Designing a minibinder against a Comamonas DUF6916 protein

The target is a DUF6916 domain-containing protein from Comamonas, possibly just one domain of it.

Target sequence: MTLPDTTYQLDDAVWTRVLTQEMASQLQGQSLVFLAGDTAGQTQQIPLLVTAFEAQSRAAPGMAAYRLNFQGPTAPVLPSQTYRARHAEWGDFAIMVSATGADAQGVYYEAQFSHAL

Starting minibinder, 93 residues: KELVVPIKVNGKSYNHPAIVDKDKKIESDPKEINGVPYKVVDKGDYVEVFIKVGEYLFDIYLLKQDDETLLKQVRQSIKFLQQNYDNIKKLLQ

Backbone model:
Amino acid sequence: MTLPDTTYQLDDAVWTRVLTQEMASQLQGQSLVFLAGDTAGQTQQIPLLVTAFEAQSRAAPGMAAYRLNFQGPTAPVLPSQTYRARHAEWGDFAIMVSATGADAQGVYYEAQFSHAL
Amino acid sequence: KELVVPIKVNGKSYNHPAIVDKDKKIESDPKEINGVPYKVVDKGDYVEVFIKVGEYLFDIYLLKQDDETLLKQVRQSIKFLQQNYDNIKKLLQ
């Protein structure tokens, strides 16, 4: 995936798909494959293991709010941007992640979600 | 119809689908950022942020935050929608 300034592609139906709280709550222990472009224009497939799901304890009745945490490989480190994230059964979602840390076992990421119910 | 509006504020990534309506306008007295009308409506435990870009009204649901963080979220949402409006328009047709 190239940088957003020149090759950002927001004409794909994936941008209208919602990863709901019910879906997200089932993901812990599973991987989503993030599709990332490199500077050579190739697509790399980067598996991110979902290590945690947390629903906000005081979410309003009319809305869901939750967080996913991920562990990926030590390289590459994914910059904060939106990726096509592929689930083996449900297909693709657009998910923005931010790195929160790294250690010898991997790079860790977080994504926040909120939507109307 | 919904559209994911991803933003980064204070080091965190927020992935909130906006509810999108064509040809609707913001009810009463919007504010503006860079010529883009918006309005924040307090719903108690959360807020709704309405943003009008071109033909579309975007309705975004956010947890309550301090005013500074909320304003950053609004600014980043407007920036995303403005920068990508032509592609968003094609997608929503």

The binder's second strand pairs backbone to backbone with the target at Q112, while binder S13 and N15 reach the target's I95–S98 stretch. Its first strand runs along target W15, its helix rests against target L10, and binder Y46, Y61 and L63 gather around target M63.

All structures and outcomes here are computed, not measured, so every statement about binding is a prediction from a modeled interface. Each design makes substitutions in the baseline, the best binder so far, and is compared with it.

1. Q: What do I7→V and N87→Q do? A: Predicted affinity rises, and this design becomes the baseline. Position 7 still only grazes target M96, and the helix glutamine rests on target L10 as asparagine did. The gains lie elsewhere: binder N15 and H16 form hydrogen bonds with target S114. These may explain the rise, though neither substitution's own contacts do.

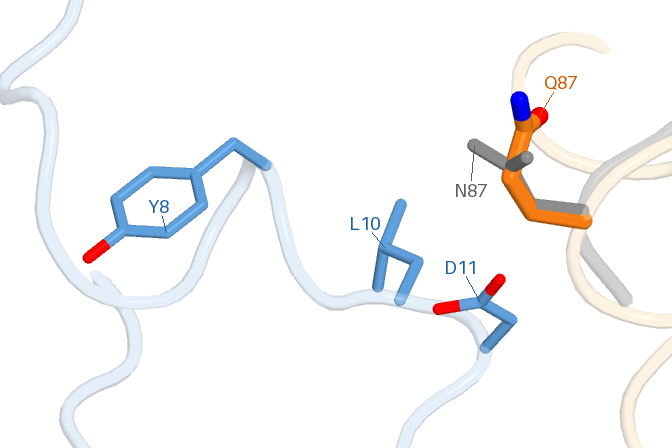
N87→Q beside target Y8, L10 and D11, with the old side chain gray, the new one orange and target residues blue. Dashes in these pictures mark polar contacts in a single prediction; the text counts only contacts that most of the models share.

2. Q: How do S13→L and N15→E fare? A: Predicted affinity falls sharply, so the baseline stays. Both original residues hydrogen-bonded to the target's M96–S98 stretch and to its Q112. The binder now sits differently: L13 brushes target Y8, while E15 forms a salt bridge with target R84 but lies near the like-charged target D12. Greater bulk and charge probably fit the original site poorly.

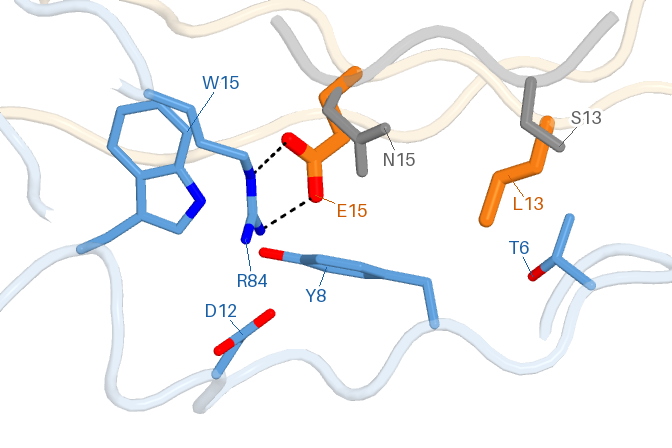
N15→E and S13→L with target Y8, D12, W15 and R84, the old binder laid onto the new pose.

3. Q: What follows from E2→T and K25→E? A: The pair is predicted to strengthen binding and is carried forward. On the first strand, threonine keeps glutamate's contact with target V18 and adds a hydrogen bond to the backbone of target T16. Loop position 25 has no lasting target contact either way, so the threonine is the likelier, though unproven, contributor.

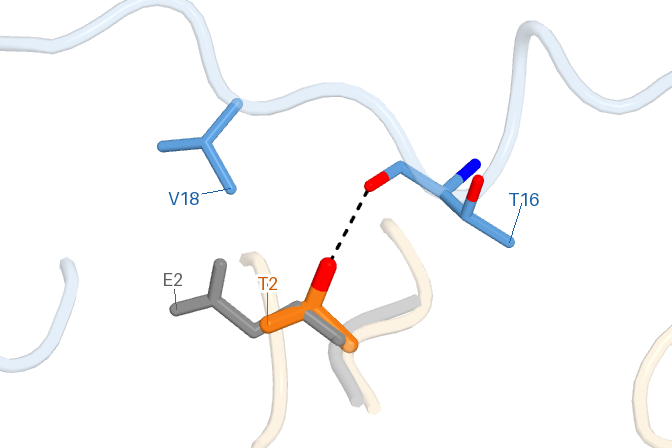
E2→T beside target T16 and V18.

4. Q: What about L63→Y and L91→M? A: The design is inferior by the computed score and is dropped. On the sixth strand, tyrosine keeps leucine's contacts with target Q56 and M63 but loses target A65. In the helix, methionine keeps the old contacts and adds target L10. The flat ring may suit the surface near target A65 less well than branched leucine.

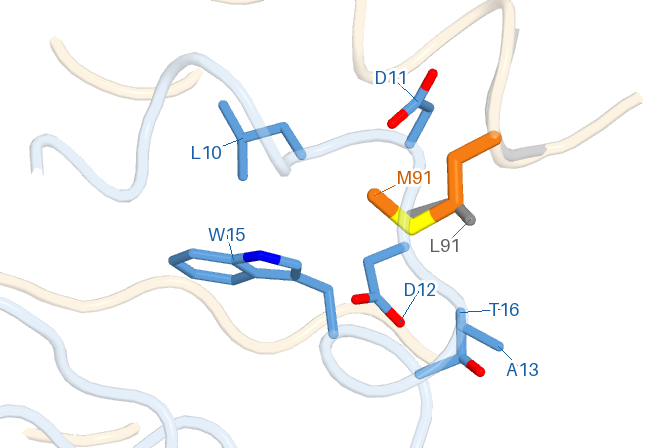
L91→M among target L10, D11, W15 and T16.

5. Q: How do D45→E and I88→D compare? A: They are predicted to weaken binding, and neither is kept. Loop residue 45 merely shifts from target A59 to A60, but helix residue 88 loses its hold on target L10, plausibly because a carboxylate is a poor partner for leucine. Binder F80 and N84 pick up target Y8, while binder T2 and L91 lose their contacts with target T16.

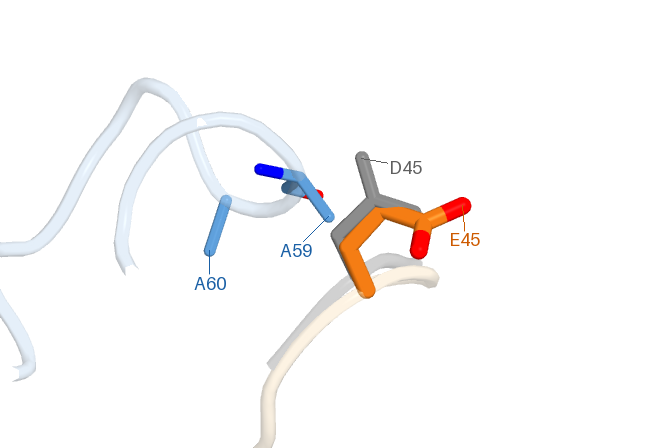
D45→E beside target A59 and A60.

6. Q: What happens with N15→T and Y46→M? A: Predicted affinity drops steeply, leaving the baseline in place. Threonine retains contact with target M96, Q112 and F113, but loses target I95 and the backbone bond to target S114. On the fifth strand, methionine keeps target M63 but gives up target A60. Binder T2, L3 and L63 also lose contacts, and new ones from K8 and G11 apparently do not compensate.

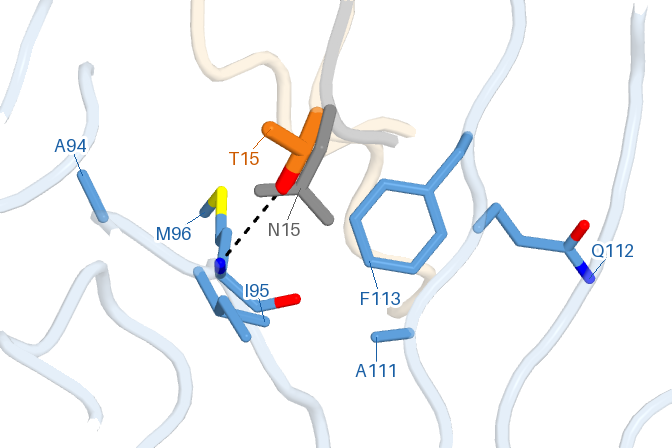
N15→T with target I95, M96, Q112 and F113.

7. Q: And L3→F with N15→S? A: Predicted affinity is about level, and the baseline stands. Phenylalanine lies against target W15, as leucine did. Serine makes the same reduced set of contacts as threonine, so that reduction alone cannot readily explain design 6. Threonine's branching or the loss of binder Y46 may have mattered there, or phenylalanine may offset a cost here.

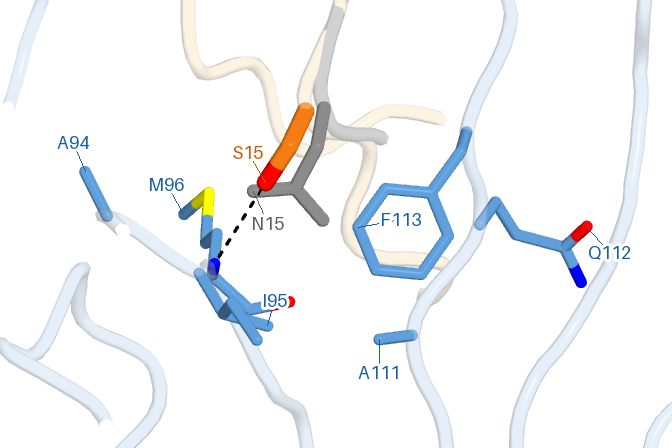
N15→S with target I95, M96, Q112 and F113.

8. Q: Where do S13→N and L91→F lead? A: The design is far inferior by the computed score and is discarded. It has no reliable modeled placement, so its contacts cannot be read. Serine had nestled against target M96 and V97 and bonded to target S98, while leucine met target D11, W15 and T16. Together with design 2, this suggests little spare room at position 13, though the phenylalanine could also be responsible.

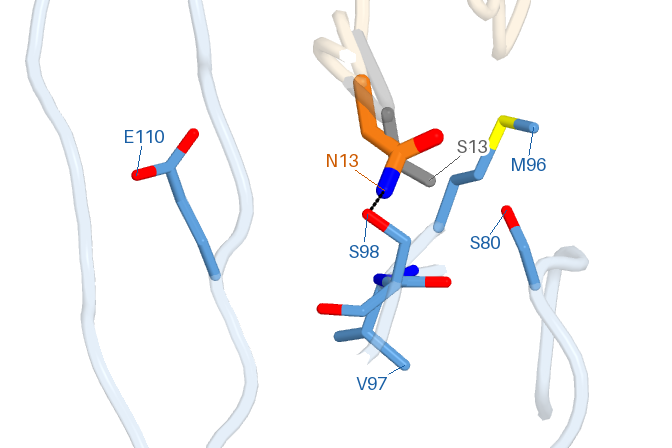
S13→N near target M96, V97 and S98.

9. Q: What comes of V4→F and G11→H? A: Binding is predicted to weaken greatly, and the baseline holds. Valine had both side-chain contact and a backbone hydrogen bond with target W15, while the loop glycine skimmed target S98. The model now cannot settle on a pose. Either added ring might crowd the interface, and losing glycine could strain the loop.

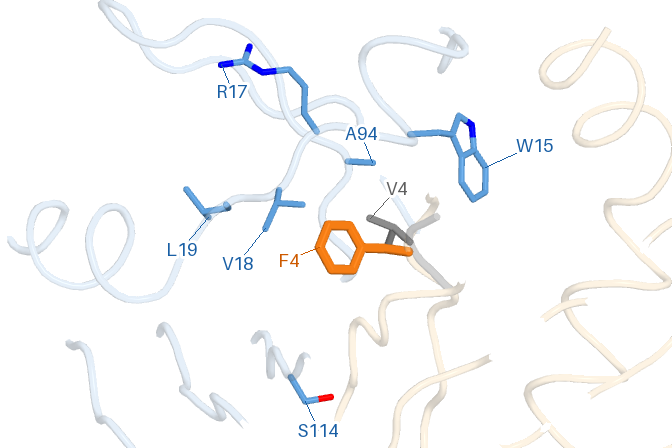
V4→F near target W15, V18 and S114.

10. Q: How does the binder respond to T2→L and K90→R? A: Predicted affinity falls a long way, and both are set aside. Leucine has no hydroxyl, loses the hydrogen bond to target T16, and only brushes this patch. Binder L3 also leaves target W15, and I19 leaves target A116. The helix arginine gains a salt bridge with target D11, seemingly too little to make up for a loosened first strand.

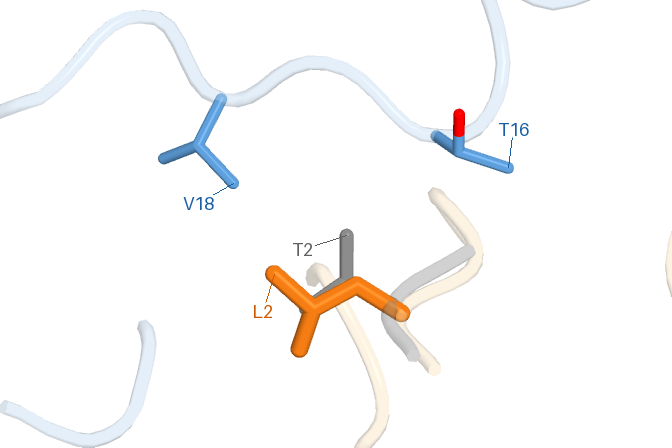
T2→L beside target T16 and V18.

11. Q: What is the effect of P6→K and L62→I? A: By the computed score the design is much inferior, so it is not kept. Proline had lain against target W15 and M96, whereas leucine, on the sixth strand, hardly reached the target. No dependable pose emerges. Placing a long, charged lysine on that nonpolar patch is the more obvious suspect, but it is not tested alone.

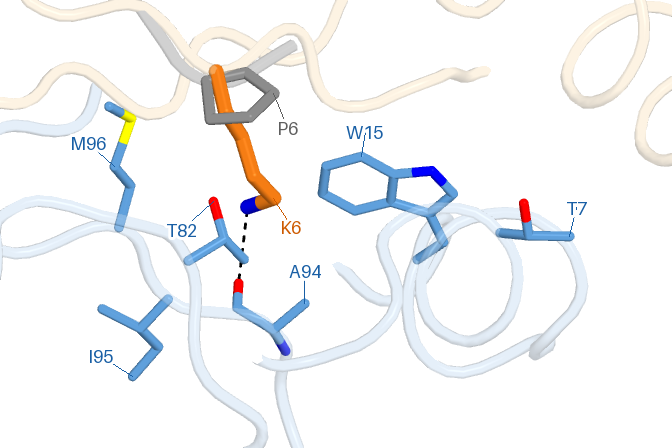
P6→K near target W15, I95 and M96.

12. Q: What do K8→M and P17→A bring? A: Predicted affinity rises, making this the new baseline. Position 8 trades a hydrogen bond with target S80 for nonpolar contact with target M96. Alanine keeps proline's contacts with target V18 and H115 and adds a backbone bond to target S114, plausibly because it has the backbone NH that proline lacks. Binder L63 gains target S57, although binder S13 loses a bond to target V97 and Y61 leaves target H115. Either substitution could account for the rise.

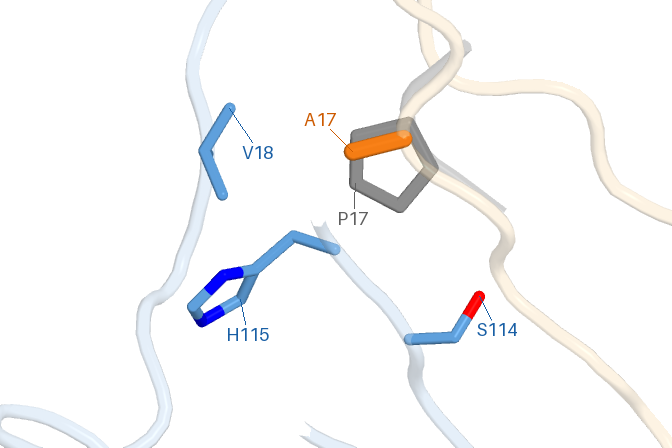
P17→A with target V18, S114 and H115.

13. Q: How do D45→Q and N84→Y perform? A: Predicted binding is essentially unchanged, and the baseline remains. Glutamine touches target A59 and A60 as aspartate did, and the helix tyrosine meets target L10 as asparagine did. Neither finds a new partner. This tolerance of a longer side chain at 45 hints that I88→D was the costlier change in design 5.

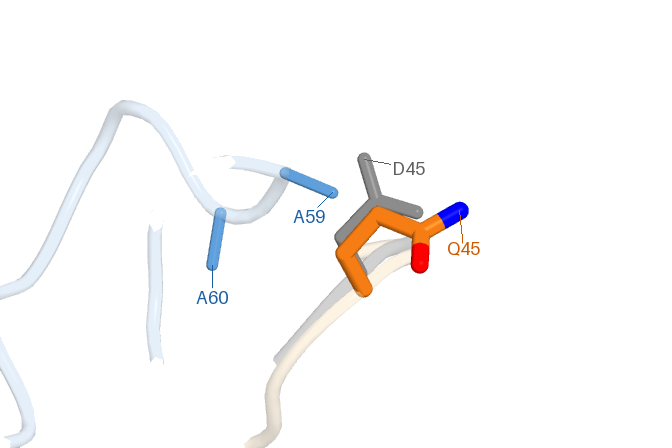
D45→Q beside target A59 and A60.

14. Q: What results from V7→I and H16→L? A: The computed score hardly moves, and neither is adopted. Restored isoleucine only grazes target M96, like valine. Leucine gives up histidine's hydrogen bond to target S114, which suggests that this bond contributed little in design 1.

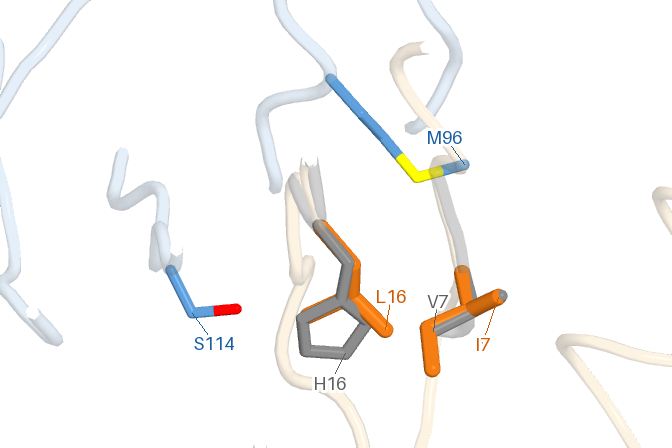
H16→L and V7→I with target M96 and S114.

15. Q: What about Y14→L with N15→K? A: The pair is predicted to weaken binding severely and is left behind. Tyrosine had rested on target Q112, and asparagine had fitted against target I95, M96 and F113. With no trustworthy pose, the cause is uncertain, but lysine may be too long and too charged for this largely nonpolar site.

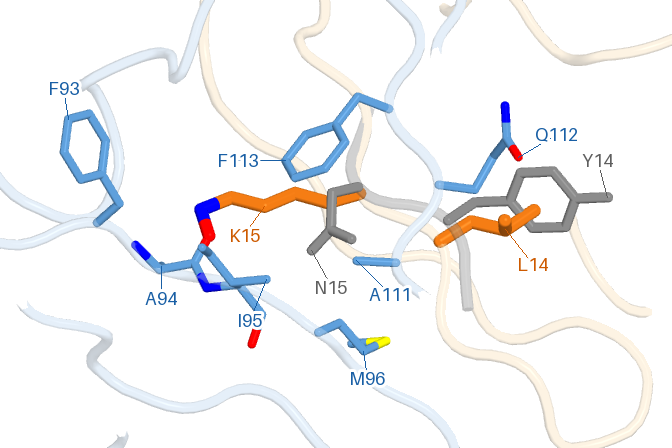
N15→K and Y14→L near target I95, M96, Q112 and F113.

16. Q: How does N15→K fare alongside K1→E? A: Predicted affinity falls heavily, so the baseline is unchanged. Again the binder cannot be placed with confidence. Binder Y14 is intact this time, and terminal K1 had only brushed target T16, which points to lysine at 15 as the likely cause in both designs.

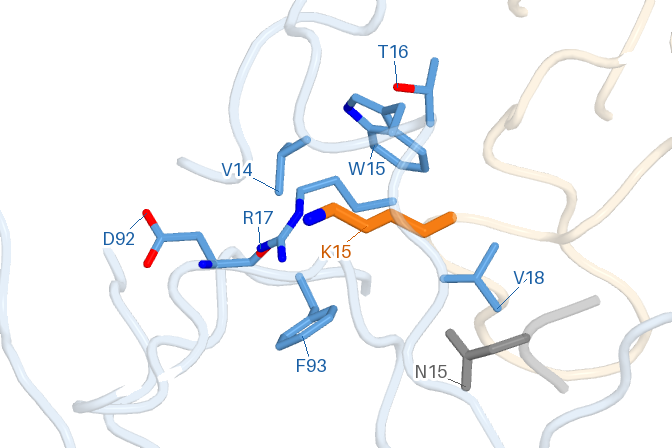
The N15→K variant laid onto the earlier design's pose, with target W15, T16, V18 and F93.

The best overall is design 12, which carries E2→T, I7→V, K8→M, P17→A, K25→E and N87→Q. Its modeled interface is confident, and its predicted binding is far stronger than the starting design's.

Final sequence: KTLVVPVMVNGKSYNHAAIVDKDKEIESDPKEINGVPYKVVDKGDYVEVFIKVGEYLFDIYLLKQDDETLLKQVRQSIKFLQQNYDQIKKLLQ

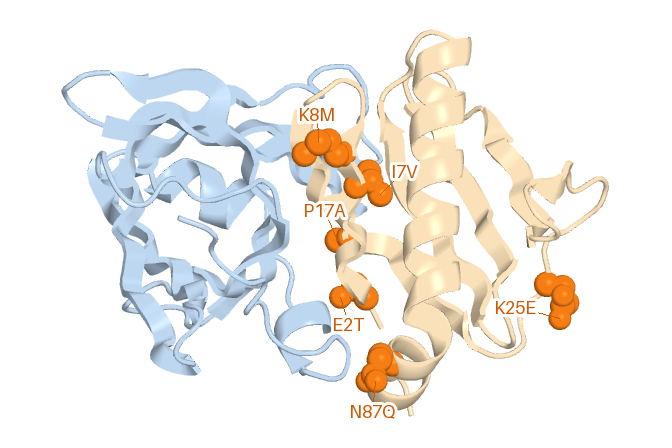
The final complex, target pale blue and binder pale orange, with side chains that differ from the start as orange spheres.

What does this target want? The predictions favor a binder strand, positions 13–17, paired with the backbone of target Q112 and S114. They favor serine at 13, asparagine or possibly serine at 15, and a residue with a free backbone NH, such as alanine, at 17. On the first strand, they favor threonine at 2 for bonding to target T16, and nonpolar residues against target W15 and M96: leucine or phenylalanine at 3, compact valine and proline at 4 and 6, and methionine at 8.

The best model also keeps binder Y46, Y61 and L63 around target M63, and nonpolar F80, I88 and L91 along the target's L10–T16 region. Binder positions 7, 16, 45 and 84 appear more forgiving. The predictions argue against long, charged side chains at 6 and 15, extra bulk at 4 and 13, leucine at 2 and an acid at 88. Because the substitutions come in pairs, each preference remains an inference.